The target is an ECF-subfamily RNA polymerase sigma-70 factor from Pedobacter.

Target sequence: MSPYNQESETQLLVLVREGDHAAFNEVYNRLYRALFGYAYHMIDDKFVCDDMVQDVFSWFWEHRAYHQINNLKSYLLAAIKYQAAKYIRRGMIRENHVLASLNTTSFTINDESLEFKELQAVINSSIHQLPEKCKEIFRMSREEQLSNREIAAKLGISEGTVAVQIKRALGKLRENLGNMHFWMYFFL

Starting binder: DELPRAIAIEAATLYTEEGATLAEVILKIVQLVEENGDGKHDRMNFLVAYQLFHEEVERRRRQ

A model of the two together, with the target as the first chain:
């Protein structure tokens, strides 16, 4: 049992800033599962997710004197969003099952949730409705993990044209899924 | 805070005027931080820019 299990987040943050390891451990214990669950929803690899959460908490402790925090959970989730976005830009998570589901007409997963089945159907329908050129560019970006520059070179078109077509595809997905479901599917 | 503020303003324009999703905004902020930062402070710059982005969006909504 943590000596601080009754303390408010504000009280814990003051103690963490002062270098109190027990306060840090309490923050970790309260928020680990939420951060991990958020990361795991985006990245279906428990070892990658554990590494991300550990890295965020290590960074949080290391920079403890400098954080300006209004809401601790939202702050640490934003740090996870940063790391996830970096992985996506670097192609390090291009083969997670979320991206694979976008590139197929069928959902081959271990998830038995009806909500995910409905989401997959909407995603597949939305991709199917895209113009052929837009669909081709979107699949190259998401399925093959090609950069805009690589797609542009392959198709003999500008990087700007590639970016416009990807934005068009994402816009269509957002329209059909809504912002919250789109976020959950890619980042939340 | 000059870099994070400039990024936040550009990101807010994408969000409020061009219809970008929050996910698209986050990816754009990370891109700009990586392209314009020193690599050592990128996570902190992102968090500052992300906070400033939300403040700027709220400011525009009140106009």
């Amino acid at each position: 049992m943590s000596p601080y299990n009754q303390e408010s987040e504000t009280q814990l943050l003051v103690l963490v800033r002062e270098g109190d390891h027990a306060a840090f451990n309490e923050v970790y214990n309260r928020l680990y599962r939420a951060l991990f669950g958020y990361a795991y929803h985006m990245i279906d690899d428990k070892f990658v997710c554990d590494d991300m959460v550990q890295d965020v908490f290590s960074w949080f402790w290391e920079h403890r004197a400098y954080h300006q925090i209004n809401n601790l959970k939202s702050y640490l989730l934003a740090a996870i969003k940063y790391q996830a976005a970096k992985y996506i830009r670097r192609g390090m998570i291009r083969e997670n099952h979320v991206l694979a589901s976008l590139n197929t007409t069928s959902f081959t997963i271990n998830d038995e949730s009806l909500e995910f089945k409905e989401l997959q159907a909407v995603i597949n329908s939305s991709i199917h409705q895209l113009p052929e050129k837009c669909k081709e560019i979107f699949r190259m970006s998401r399925e093959e993990q090609l950069s805009n520059r690589e797609i542009a070179a392959k198709l003999g078109i500008s990087e700007g044209t590639v970016a416009v077509q990807i934005k068009r595809a994402l816009g269509k997905l957002r329209e059909n899924l809504g912002n919250m479901h789109f976020w959950m599917y890619f980042f939340l | 805070d000059e870099l994070p503020r400039a990024i936040a303003i550009e990101a807010a324009t994408l969000y409020t005027e061009e219809g970008a999703t929050l996910a698209e905004v986050i990816l754009k902020i990370v891109q700009l931080v990586e392209e314009n930062g020193d690599g050592k402070h990128d996570r902190m710059n992102f968090l500052v820019a992300y906070q400033l982005f939300h403040e700027e969006v709220e400011r525009r909504r009140r106009q």

All structures here are computed, and each mutation's effect is inferred from a predicted interface rather than measured.

## Position 50

What happens when the binder carries p.Tyr50Gln? The variant ranks far worse than its parent, the starting design. Tyr50, on the binder's third helix, rests against the target's Ala78, whereas with glutamine the complex cannot be modelled reliably. A flexible amide is probably a poor substitute for a broad ring over this small nonpolar residue.

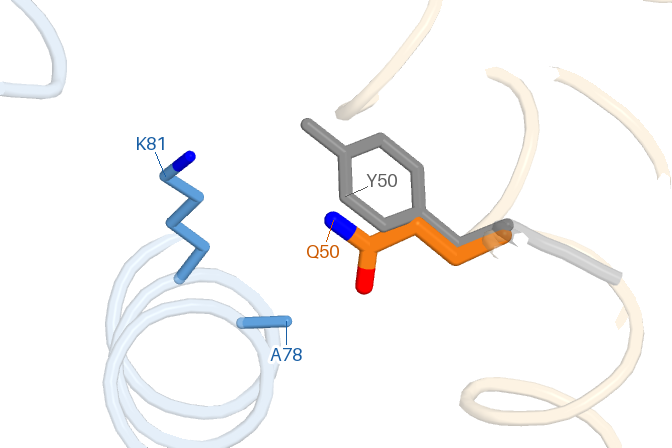
The p.Tyr50Gln variant laid onto the parent's pose near Ala78 and Lys81, with the old side chain gray, the new one orange and target residues blue. Each close-up shows one of several predicted models, with close polar atoms joined by dashes; some don't hold up in repeat predictions, and the text doesn't count them.

## Positions 26 and 44

How do p.Ile26Met and p.Met44Trp fare together? Predicted binding is much weaker. In the parent, Ile26 on the second helix grazes the target's Lys81 and Ala85, while Met44 on the third lies against its Trp59 and His63. The variant has no dependable placement. Tryptophan may be too bulky, but the two effects cannot be separated.

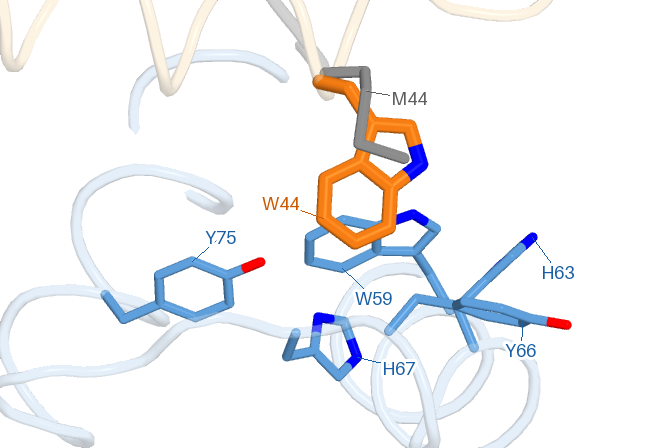
The p.Met44Trp site with target Trp59, His63, Tyr66, His67 and Tyr75.

## Position 46

What does p.Phe46Val do? It is predicted to be strongly deleterious. Phe46, on the third helix, leans on the target's Tyr82, and with valine no trustworthy binding mode emerges. Valine is hydrophobic too, but presumably lacks the ring's reach and flat face.

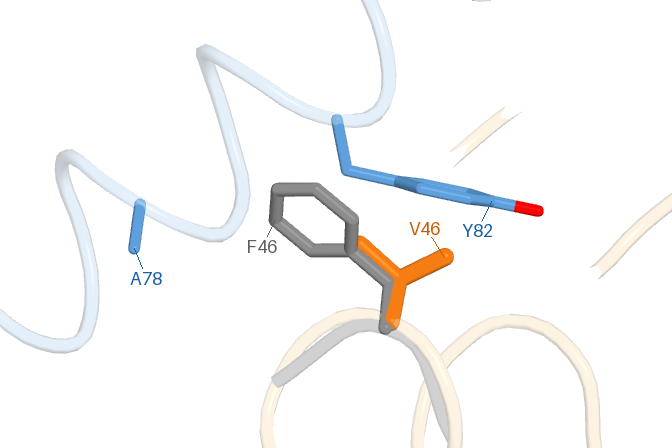
The p.Phe46Val variant laid onto the parent's pose near target Ala78 and Tyr82.

## Position 44

What about p.Met44Gln? The modelled interaction gets much weaker. Methionine's contacts with the target's Trp59 and His63 give way to an uncertain pose. Since glutamine is similar in size, the likely problem is polarity: a sulfur-containing, nonpolar chain suits aromatic neighbors better than an amide does.

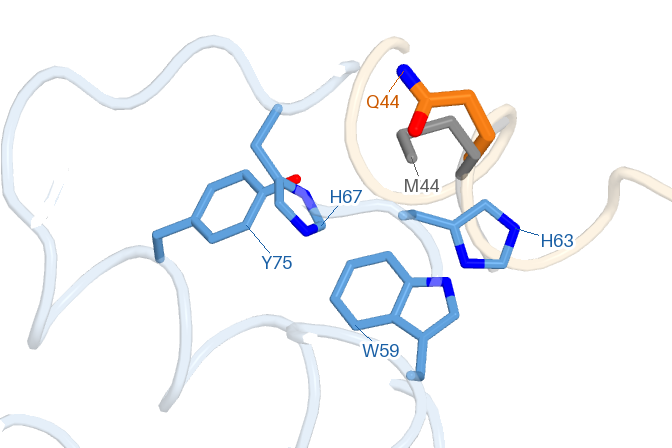
The p.Met44Gln variant laid onto the parent's pose near target Trp59, His63, His67 and Tyr75.

## Position 26

What follows from p.Ile26Glu? The variant ranks worse. Where isoleucine only brushed the target, glutamate lies against its Lys81 and forms a salt bridge. However, the binder shifts, parting Val30 from the target's Arg89 and Met44 from its His63. The new charge pair apparently fails to repay those losses.

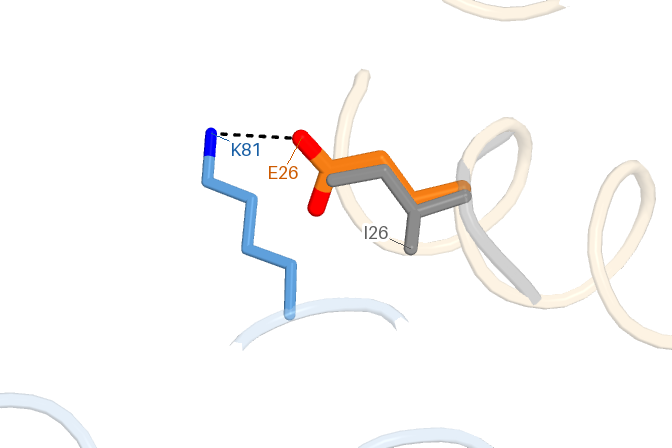
The p.Ile26Glu site beside target Lys81, with the old binder laid onto the new pose.

## Position 24

Does p.Glu24Asp matter? It is computed to be unfavorable. Neither acid holds a lasting contact with the target, so the contacts offer no explanation. Aspartate's lower helix propensity could unsettle the binder's second helix.

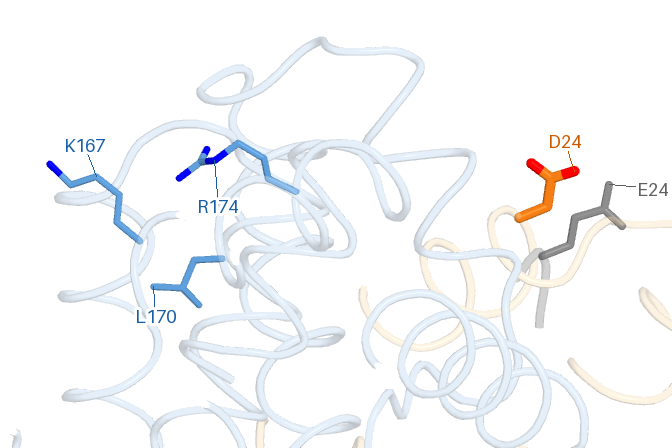
The p.Glu24Asp site with target Lys167, Leu170 and Arg174.

## Position 26 again

How does p.Ile26Leu compare with the parent? Predicted binding is weaker. Isoleucine's light touch on the target's Lys81 and Ala85 is exchanged for packing against its Leu102, which does not obviously explain the decline. With glutamate also falling short, isoleucine's particular shape may matter here.

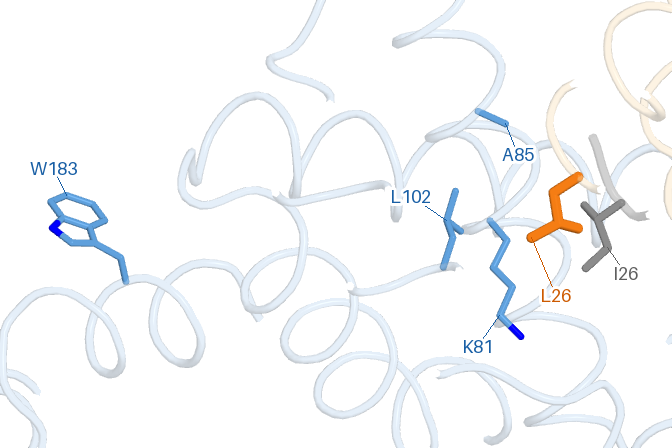
The p.Ile26Leu site with target Lys81, Ala85, Leu102 and Trp183.

## Position 22

What comes of p.Leu22Glu? The variant ranks far better and becomes the parent. Leu22, on the second helix, had no persistent target contact, while glutamate just reaches the target's Leu102, Asn103 and Thr105. Such faint contacts hardly account for so large a gain. A polar side chain may sit more comfortably than leucine at this edge of the interface.

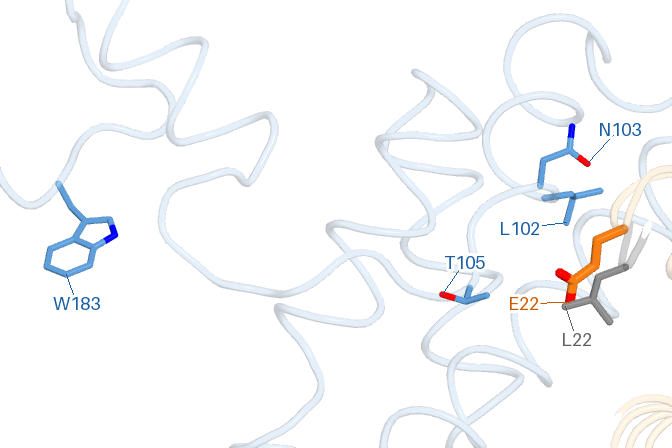
The p.Leu22Glu site with target Leu102, Asn103, Thr105 and Trp183.

## Positions 42 and 50

With Glu22 in place, what do p.Asp42Ile and p.Tyr50Glu do? Together they are computed to be highly unfavorable, leaving no reliable pose. In the parent, Asp42 skims the target's Tyr82, and Tyr50 both covers its Ala78 and hydrogen-bonds to its Lys81. Losing the ring is a plausible cause, given the glutamine result, but Ile42 may contribute.

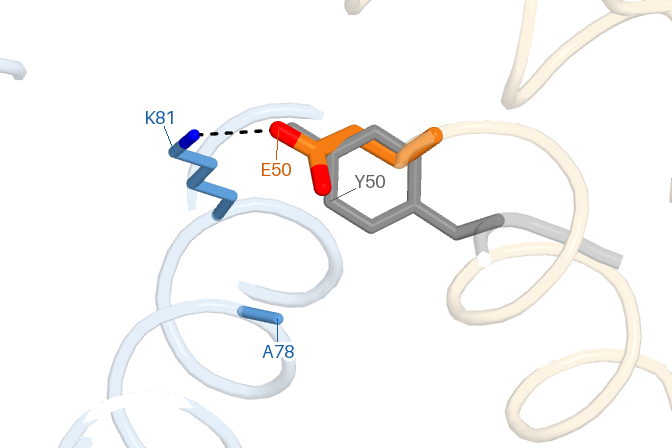
The p.Tyr50Glu site with target Ala78 and Lys81.

## Position 43

What is the effect of p.Arg43Met? It is predicted to be neutral, and the parent stays. Arg43, on the third helix, makes a salt bridge to the target's Asp55 and a hydrogen bond to its Gln83, while lying against Trp59 and Tyr82. Methionine loses the polar bonds but nestles against the target's Trp59, Tyr82 and Gln83. Arginine's long carbon chain may therefore matter more than its charge.

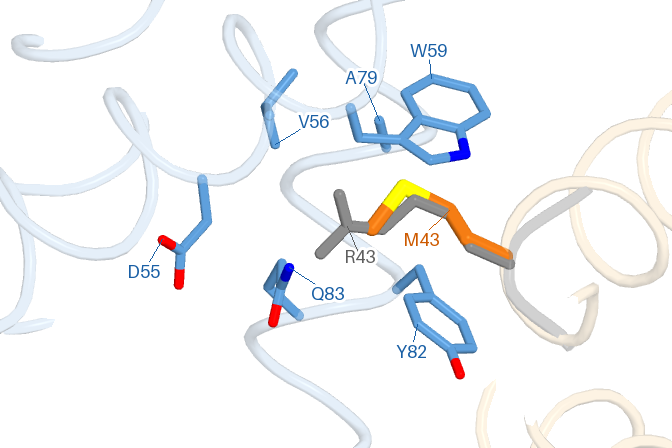
The p.Arg43Met site with target Asp55, Val56, Trp59, Ala79, Tyr82 and Gln83.

## Position 34

How does p.Glu34Asp affect the complex? The modelled interaction gets weaker. Glu34, on the second helix, pairs with the target's Arg89, and aspartate keeps that salt bridge while adding one to its Lys86. These contacts leave the drop unexplained, although the shorter acid may offer poorer geometry or helix stability.

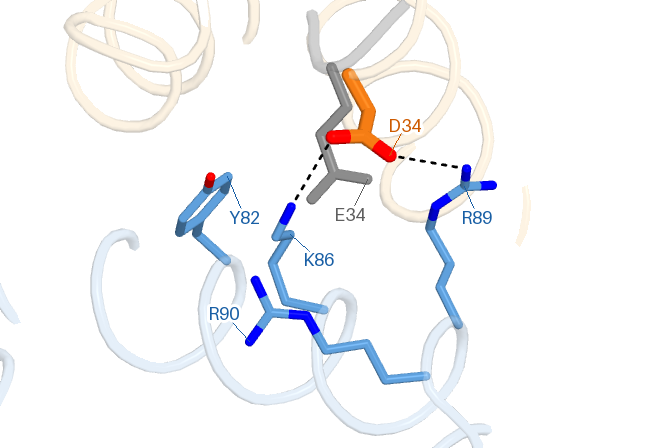
The p.Glu34Asp site with target Tyr82, Lys86, Arg89 and Arg90.

## Positions 43 and 47

What if p.Arg43Met is combined with p.Leu47Met? The variant ranks better, and both mutations pass into the new parent. Met43 gives up arginine's polar bonds and sits against the target's Val56, Trp59, Ala79 and Tyr82. Met47 keeps leucine's target partners, Trp59, Tyr75, Ala78 and Ala79, and the binder's Ile26 settles onto the target's Lys81.

Because p.Arg43Met alone made little difference, the gain seems to need Met47, though whether Met47 suffices is untested. Flexible methionines may fit this hydrophobic surface more snugly.

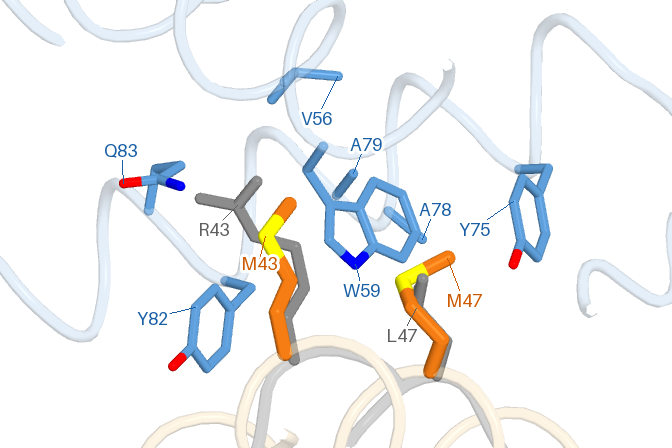
The p.Arg43Met and p.Leu47Met sites with target Val56, Trp59, Tyr75, Ala78, Ala79, Tyr82 and Gln83.

## Positions 34 and 42

Where do p.Glu34Pro and p.Asp42Leu lead? Predicted binding is far weaker. Proline forfeits Glu34's salt bridges, which in this parent reach the target's Arg89 and Arg90, while Leu42 only grazes its Tyr82, as aspartate did. The binder's Lys40 and Met43 gain contacts, but Ala23, Leu27 and Val30 slip off the target's Leu99, Ile88 and Ala85, respectively. Proline may distort the second helix, though neither mutation is tested alone.

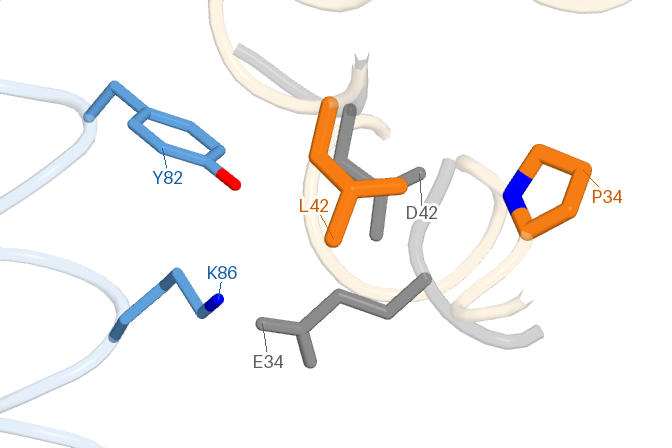
The p.Glu34Pro and p.Asp42Leu sites near target Tyr82 and Lys86, with the old binder laid onto the new pose.

## Position 46 again

How does p.Phe46Met perform? It ranks far below the parent. Methionine still meets the target's Tyr82, but the binder's Ala23 leaves the target's Leu99, and Val30 trades the target's Ala85 for Lys86. The rigid ring may help position the second helix as well.

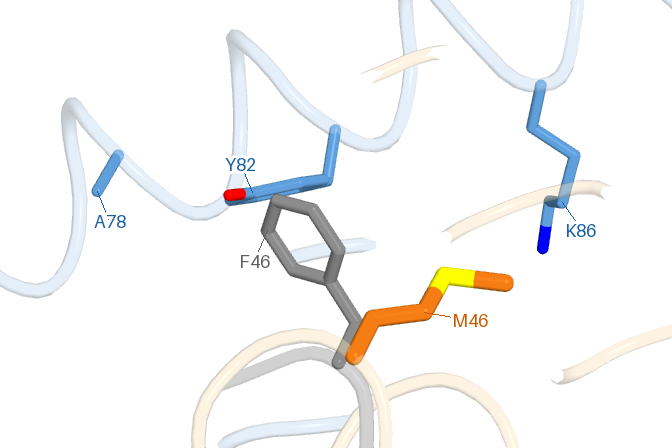
The p.Phe46Met site with target Ala78, Tyr82 and Lys86.

## Another residue at 46

And p.Phe46Ser? The modelled interaction weakens sharply. Serine also touches the target's Tyr82, but Glu34 loses its bridge to the target's Arg90, and Met43 exchanges the target's Val56 for Gln83. Valine, methionine and serine all fare poorly, suggesting that this site needs a large aromatic face.

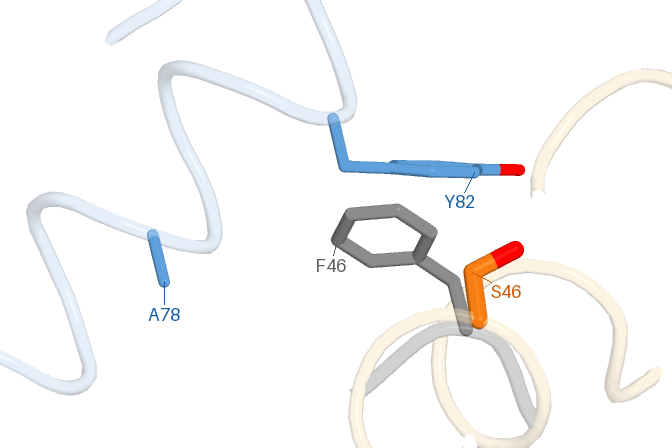
The p.Phe46Ser site with target Ala78 and Tyr82.

## What the target asks of a binder

The best design carries p.Leu22Glu, p.Arg43Met and p.Leu47Met, and ranks far above the start, with a confidently predicted interface.

Final binder: DELPRAIAIEAATLYTEEGATEAEVILKIVQLVEENGDGKHDMMNFMVAYQLFHEEVERRRRQ

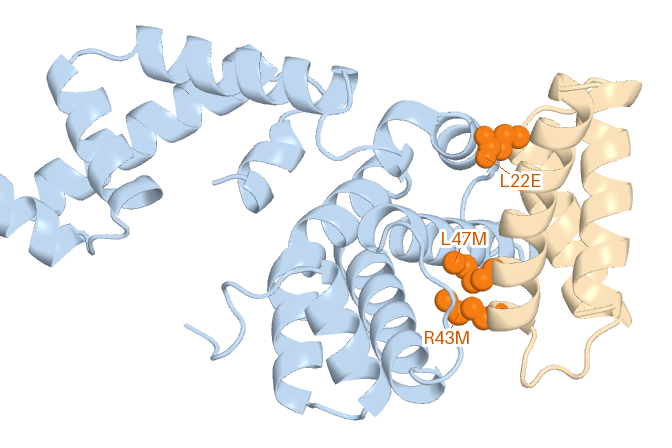
The final complex, with the target pale blue, the binder pale orange and the mutated side chains as orange spheres.

On the binder's third helix, the predictions favor methionines at 43, 44 and 47 around the target's Trp59, with Phe46 against its Tyr82 and Tyr50 over its Ala78.

On the second helix, they favor glutamate at 22, where the backbone, like that of Ala23, hydrogen-bonds to the target's Asn103. They also favor Ile26 against the target's Lys81 and Leu102, and Glu34 facing its Arg89 and Arg90. The binder's Ala23, Leu27, Val30 and Gln31 add packing, though none was varied.

The predictions argue against removing either aromatic ring, making position 44 polar, shortening Glu24 or Glu34, and probably placing proline at 34. An extra salt bridge is no guarantee of stronger predicted binding, and preserving the hydrophobic fit appears to count for more.